Interviewer: How does a binder grip a site where a strand's backbone needs hydrogen-bond partners, and aromatic side chains lie among hydroxyls and acids? Here the target is a WD40/YVTN/BNR-like repeat-containing protein from an unclassified Streptomyces.

Its sequence: MNPAAPDVVLATTQEGIARSTDGGRTFGTDAAPVLAFTSWAGDDGLYGVDPGGTLNRSTDSGKSWKSVSTVPGGRPQALTAVTPQHLLVATQDGVYESKDGGKTFDKRLTVSST

The starting 70-residue minibinder: SSNLTPLGPPTVSFNPRAGVYRLVSYARDARGRVLRLEILMRPRGSKRTFEEARRLLERIARRLWREYFQ

Co-folded model of the target and the binder:
Amino acid sequence: MNPAAPDVVLATTQEGIARSTDGGRTFGTDAAPVLAFTSWAGDDGLYGVDPGGTLNRSTDSGKSWKSVSTVPGGRPQALTAVTPQHLLVATQDGVYESKDGGKTFDKRLTVSST
Amino acid sequence: SSNLTPLGPPTVSFNPRAGVYRLVSYARDARGRVLRLEILMRPRGSKRTFEEARRLLERIARRLWREYFQ
């Protein structure tokens, strides 16, 4: 009995994304944006943000990516997709929150540089 | 042999709402640059315990460090 289907694996470095559909045995480089951070909240909630703050979304498990918006607050430092609609992005000037899949952001916390 | 120095053990976590495992690992190269590897894995039909997923991700991470960062 061999019930397993191959796992989808995304490997993200500061130099780009590699994707595997055979459980990490082989990786290919699709035409993906260079993303610094990714987060996967299930179904349509795969997100990535580039070093300039451009937020991208994939609805096909990382095969293709579309830009959604630009996150305010300067250089991103972390990205968490809590749900497919609820995002948190840590940036140089604070933490930003979206509840609409990254179309708009509200500042949740200000980080003072001293 | 590798010129990468690991910066601590990889961290592995599971988001049960998303059904996604995450591994993050850091290493320093011979030039002193800090390199970051992140792996996201969404299981597609197979059941895994957390320990099975962690071991798989750690094997994948070791291979990716060797093949893509050297």

Designer: The binder's third strand pairs with the backbone of target Val8, Leu10 and Thr12, while its helix rests against target Phe27. All structures and binding effects here are predictions, not experimental findings.

Interviewer: Each round makes binder replacements in the baseline, the best design so far. How is binding affected by Ile39→Leu + Met41→Tyr?

Designer: Positively, in the prediction, so both enter the baseline. On the third strand, Leu39 settles against target Val9 and Ala11, which isoleucine only grazes. Tyr41 keeps methionine's contacts with target Asp7 and Val9, and the following binder loop gains backbone hydrogen bonds to target Ala5 and Asp7. A closer fit may explain the gain, though neither replacement is isolated.

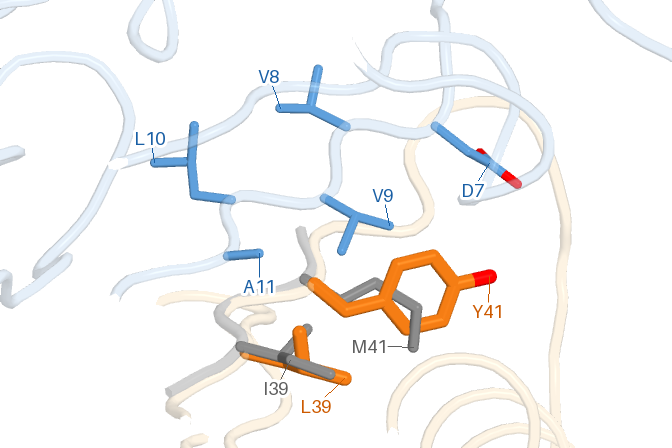
Met41→Tyr + Ile39→Leu beside target Asp7 through Ala11, with old side chains gray, new ones orange and target residues blue. Only one of the repeated predictions is pictured each time, with dashes for its possible hydrogen bonds; the text goes by what most predictions agree on, which may be fewer bonds.

Interviewer: Would Leu40→Lys + Arg42→Gln mature affinity?

Designer: No, predicted affinity erodes sharply. Binder Leu40 lies against target Thr38, Ser39 and Trp40; lysine hydrogen-bonds to that threonine but brings a charge that may be costly to shield from water. Gln42 reduces a salt bridge with target Asp43 to a hydrogen bond. Backbone pairing survives, which suggests the side chains matter.

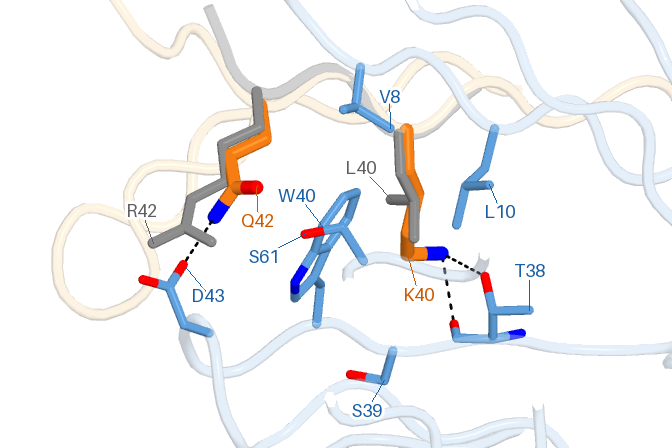
Leu40→Lys + Arg42→Gln near target Thr38, Trp40 and Asp43.

Interviewer: What is the expected outcome of Glu38→Trp + Gly45→Ala?

Designer: Probably improved binding, and both carry forward. On the strand, Trp38 trades a hydrogen bond to target Thr38 for aromatic contact with target Phe37. In the loop, Ala45 keeps the backbone bond to target Asp7 but loses the one to target Ala5. Binder Val34 and Arg36 also gain bonds to target Gln14, so the benefit has several possible sources.

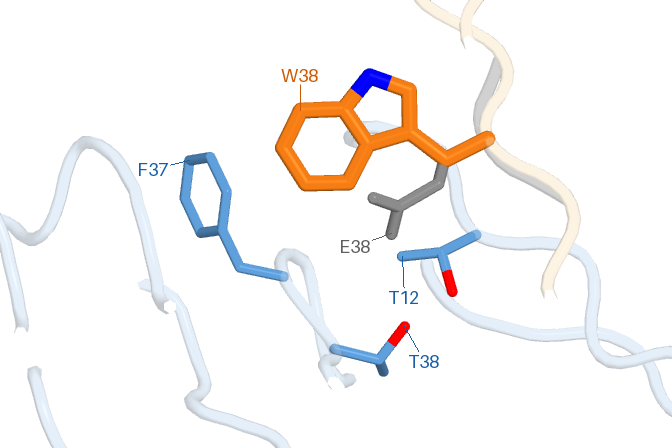
Glu38→Trp with target Thr12, Phe37 and Thr38.

Interviewer: Does Ala18→Leu + Leu64→Glu leave binding unchanged?

Designer: No, predicted binding falls steeply. Binder loop residue 18 shifts its contact from target Ala41 to Trp40. On the helix, Glu64 still meets target Phe27, but a carboxylate suits that nonpolar ring less than leucine does. That is my suspected cause, although either replacement could contribute.

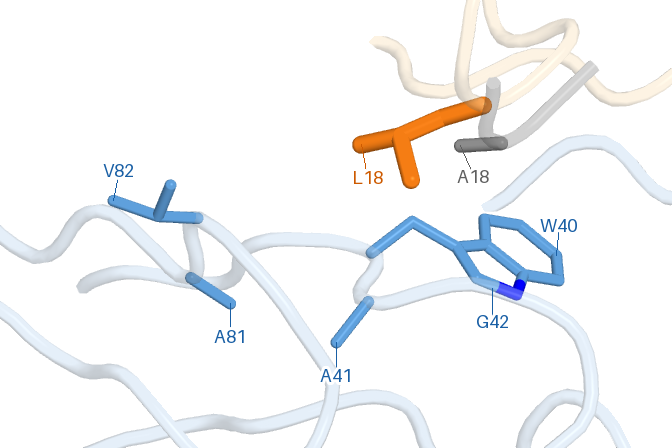
Ala18→Leu near target Trp40, Ala41 and Val82.

Interviewer: Give me a call on Trp38→Glu + Tyr41→Ala + Ala45→Gly + Ile60→Leu: keep, cut, or indifferent?

Designer: Cut; modelled binding is much worse. Glu38 regains its bond to target Thr38 but gives up target Phe37. Ala41 lacks tyrosine's reach over target Asp7 and Val9, and Gly45 lets go of that aspartate. Leu60, on the helix, adds contact with target Val9, apparently too little to compensate.

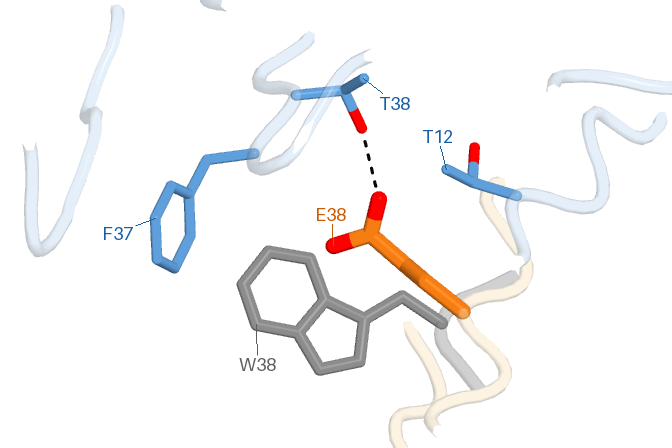
Trp38→Glu beside target Thr12, Phe37 and Thr38.

Interviewer: Would passing over Arg42→Phe + Ala45→Gly mean missing a better binder?

Designer: No, predicted binding declines greatly. Phe42 retains the pairing with target Val8 and contact with target Trp40, but cannot form arginine's salt bridge to target Asp43. Gly45 again loses the bond to target Asp7. Either loss could matter.

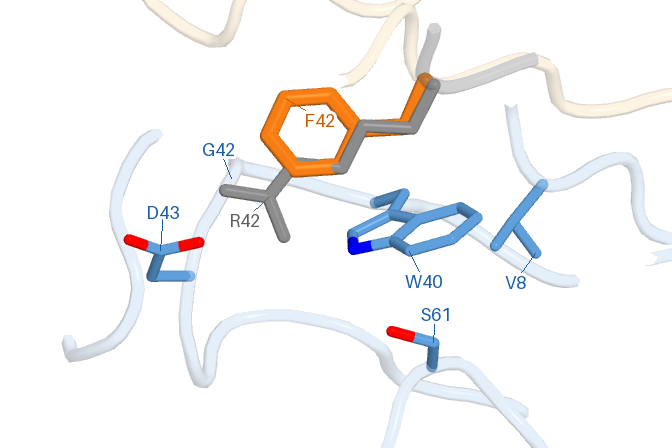
Arg42→Phe with target Val8, Trp40 and Asp43.

Interviewer: How does Arg17→Phe + Leu40→His affect binding?

Designer: Hardly at all, by prediction, so the baseline stays. Binder loop residue 17 has little target contact in either form. His40 keeps the backbone pairing and still lies against target Thr38 and Trp40. A largely neutral ring may stand in for leucine more easily than charged lysine does.

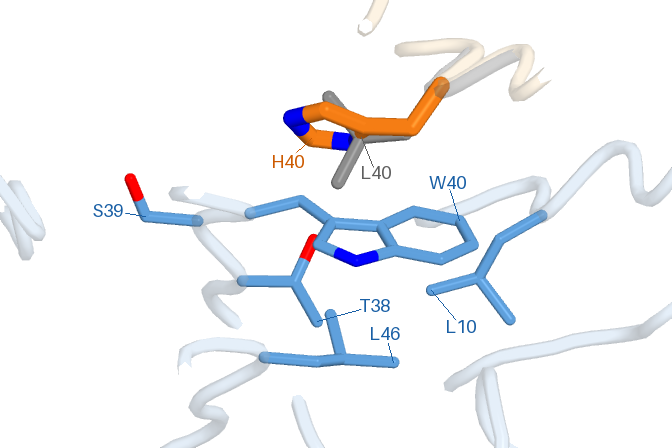
Leu40→His among target Leu10, Thr38 and Trp40.

Interviewer: Would Leu35→Tyr + Trp38→Glu + Leu39→Ile + Glu67→Arg count as affinity maturation?

Designer: Yes, predicted affinity rises, making this the baseline. On the strand, Tyr35 rests against target Gln14, which leucine only brushes. Glu38 hydrogen-bonds to both the backbone and side chain of target Thr38, while Ile39 loosens from target Val9 and Ala11. Arg67, on the helix, has no lasting target contact, yet its neighbour Tyr68 now reaches target Thr13, Glu15 and Ala18. These gains may outweigh the lost packing and backbone bonds to target Gln14. Two earlier replacements are undone here, so belonging to a winning set does not make a residue essential.

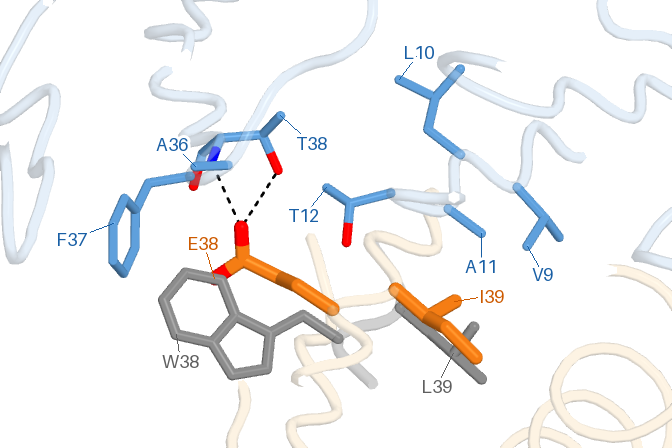
Trp38→Glu + Leu39→Ile near target Val9, Ala11, Thr12 and Thr38.

Interviewer: What should we expect from Asn15→Asp + Tyr35→Lys + Tyr41→Phe + Ile60→Leu?

Designer: Binding is predicted to stay about level, so none is adopted. Binder residue 15, on the first strand, only skims target Trp40 either way. Lys35 still lies against target Gln14 and adds a hydrogen bond, while Phe41 and Leu60 both touch target Val9. The hydroxyl of binder Tyr41 therefore seems dispensable.

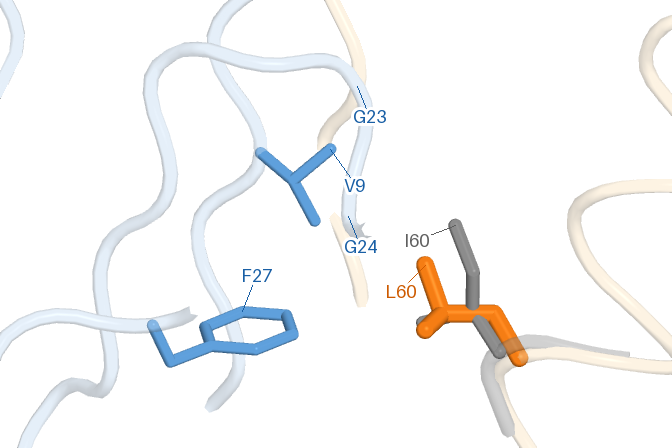
Ile60→Leu with target Val9, Gly24 and Phe27.

Interviewer: Is binding unchanged by Tyr41→Phe + Arg42→Phe + Ala45→Gly + Ile60→Leu?

Designer: No, computed binding drops a long way. Phe41 and Leu60 touch target Val9, and Gly45 keeps its bond to target Asp7. Phe42 sits against target Val8 and Trp40, but binder Leu40 loses that tryptophan. Suspicion falls on Phe42, shared with an earlier decline. A broken salt bridge cannot be the explanation here, since Arg42 makes none in this baseline.

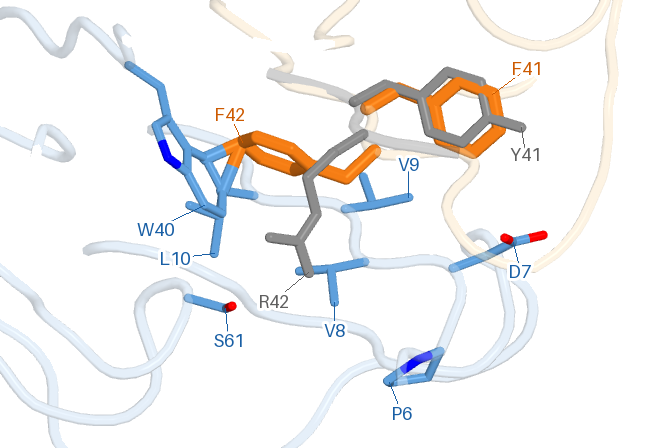
Arg42→Phe + Tyr41→Phe beside target Asp7, Val8, Val9 and Trp40.

Interviewer: Keep, cut, or indifferent on Ala53→Ser + Ile60→Leu?

Designer: Indifferent; predicted binding is flat and the baseline stands. Binder helix residue 53 has no persistent target contact before or after. Leu60 gains target Val9 and loses target Phe27, plausibly an even exchange of nonpolar contacts.

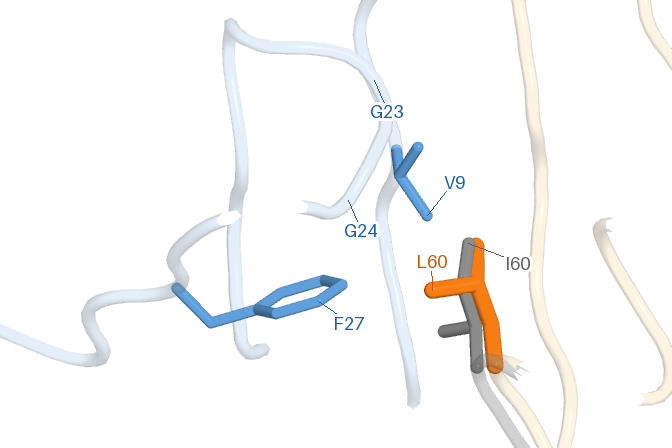
Ile60→Leu near target Val9, Gly23, Gly24 and Phe27.

Interviewer: Would skipping Tyr35→Gln + Ile39→Ala cost us a better binder?

Designer: No, it is expected to bind about the same, and is not retained. Gln35 swaps packing against target Gln14 for a hydrogen bond. Binder Ile39 only grazes the target strand, so trimming it to alanine probably sacrifices little.

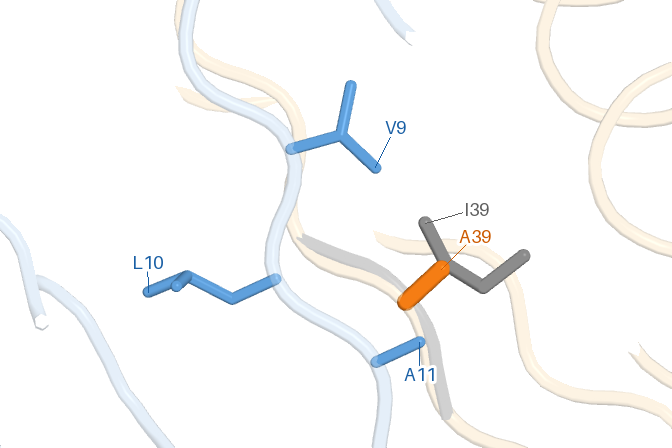
Ile39→Ala opposite target Val9, Leu10 and Ala11.

Interviewer: What does Ala45→Gly + Ile60→Leu do to binding?

Designer: Very little in the model, leaving the baseline in place. Gly45 releases target Asp7, and Leu60 again exchanges target Phe27 for Val9. With this pair tolerated, and Phe41 tolerated elsewhere, Arg42→Phe becomes the likeliest cause of the declines in which it appears.

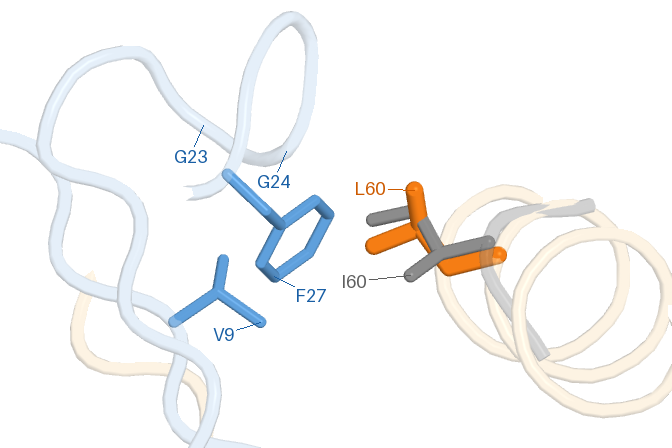
Ile60→Leu beside target Val9, Gly24 and Phe27.

Interviewer: Is Glu38→Ala + Ala45→Glu + Leu64→Phe + Phe69→Met an affinity-maturing change?

Designer: No, it badly erodes predicted affinity. Ala38 stays paired with target Thr12 but loses glutamate's bonds to target Thr38. Glu45 gives up the bond to target Asp7, perhaps through charge repulsion, and Met69, near the binder's end, leaves target Thr13 and Gln14. Phe64 touches more of the target than leucine does, but its own effect cannot be separated.

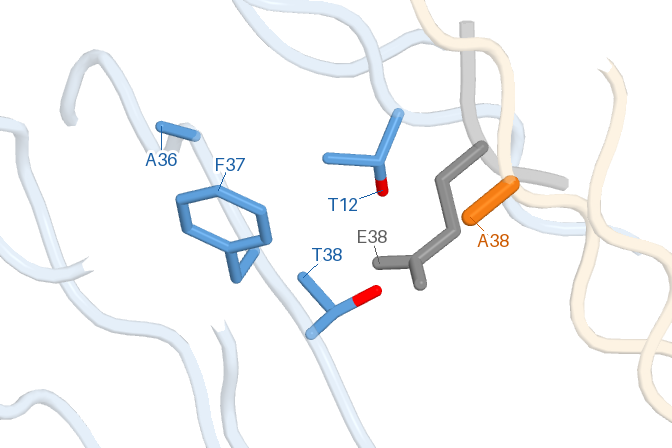
Glu38→Ala with target Thr12, Phe37 and Thr38.

Interviewer: What is the expected result of Ala18→Asp + Glu38→Leu + Leu40→Thr + Tyr68→Ser?

Designer: Much weaker binding is predicted. Asp18 leaves target Ala41, and Leu38 cannot make glutamate's bonds to target Thr38. Thr40 gains a hydrogen bond to target Trp40 but loses leucine's packing, while Ser68 is too short to cover the patch around target Thr13 and Glu15. The new polar bonds seem a poor return for so much lost contact.

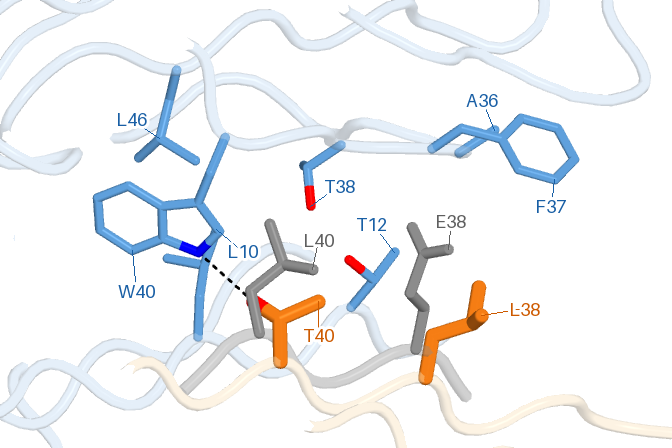
Leu40→Thr + Glu38→Leu near target Leu10, Thr12, Thr38 and Trp40.

Interviewer: Does Tyr41→Ser + Leu64→Asn leave binding where it is?

Designer: No, modelled binding goes down sharply. Ser41 scarcely reaches target Val9, and Asn64 scarcely reaches target Phe27. Binder Ala45 and Ser46 also lose their backbone bonds to target Asp7. Small polar side chains probably leave both nonpolar spots poorly covered.

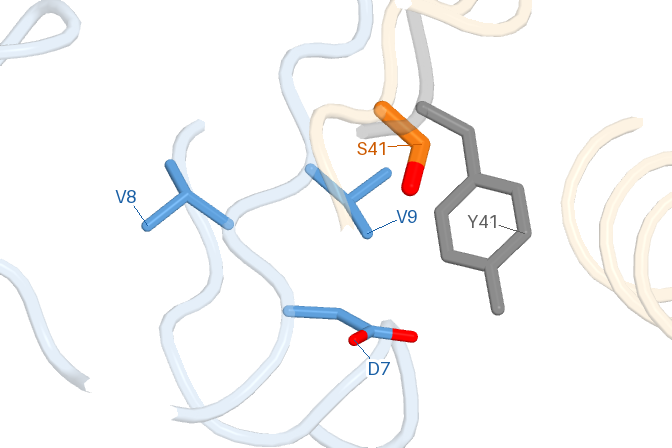
Tyr41→Ser beside target Asp7, Val8 and Val9.

Interviewer: Your call on Tyr35→Thr + Leu37→Tyr + Ile39→Tyr + Ser46→Lys: keep, cut, or indifferent?

Designer: Cut; predicted binding worsens greatly. Thr35 loses target Gln14, and Lys46 loses serine's hydrogen bonds to target Asp7, despite offering an opposite charge. On the strand, residue 37 remains marginal and Tyr39 meets target Ala11. The lost contacts may be responsible, but the added bulk could be too.

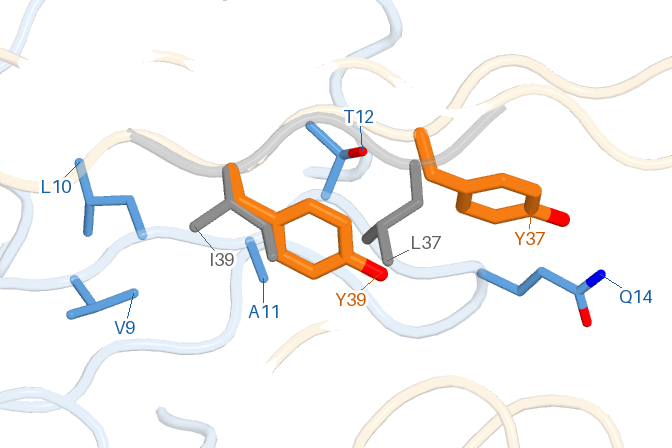
Ile39→Tyr + Leu37→Tyr near target Val9, Ala11, Thr12 and Gln14.

Interviewer: Which design comes out best overall?

Designer: The baseline from round eight, which differs from the start by Leu35→Tyr + Met41→Tyr + Gly45→Ala + Glu67→Arg. It is predicted to bind far better than the start, with a confidently modelled interface.

Its sequence: SSNLTPLGPPTVSFNPRAGVYRLVSYARDARGRVYRLEILYRPRASKRTFEEARRLLERIARRLWRRYFQ

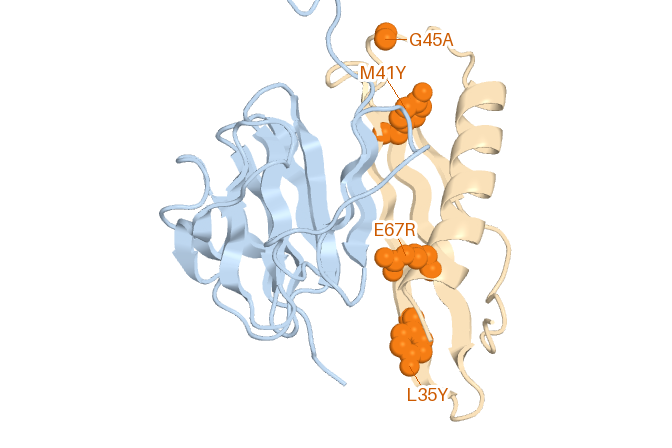
The whole final complex, with the target pale blue, the binder pale orange and side chains that differ from the start as orange spheres.

Interviewer: So what does this target want from a binder?

Designer: The predictions favor a strand whose positions 38, 40 and 42 pair with target Thr12, Leu10 and Val8. Side-chain preferences are inferences, because the replacements come in groups. Binder position 38 suits glutamate bonding to target Thr38, or tryptophan against target Phe37. Beside target Trp40, position 40 suits leucine or histidine, and 42 suits arginine. An aromatic ring at 41 covers target Val9.

Around that core, the predictions favor binder Leu64 on target Phe27, Tyr68 and Phe69 near target Thr13, Ser46 bonding to target Asp7, and a residue at 35 long enough to reach target Gln14. Binder position 60 accepts isoleucine or leucine, and 39 tolerates alanine. They argue against lysine or threonine at 40, small residues at 41, phenylalanine or glutamine at 42, polar residues at 64, and alanine or leucine at 38.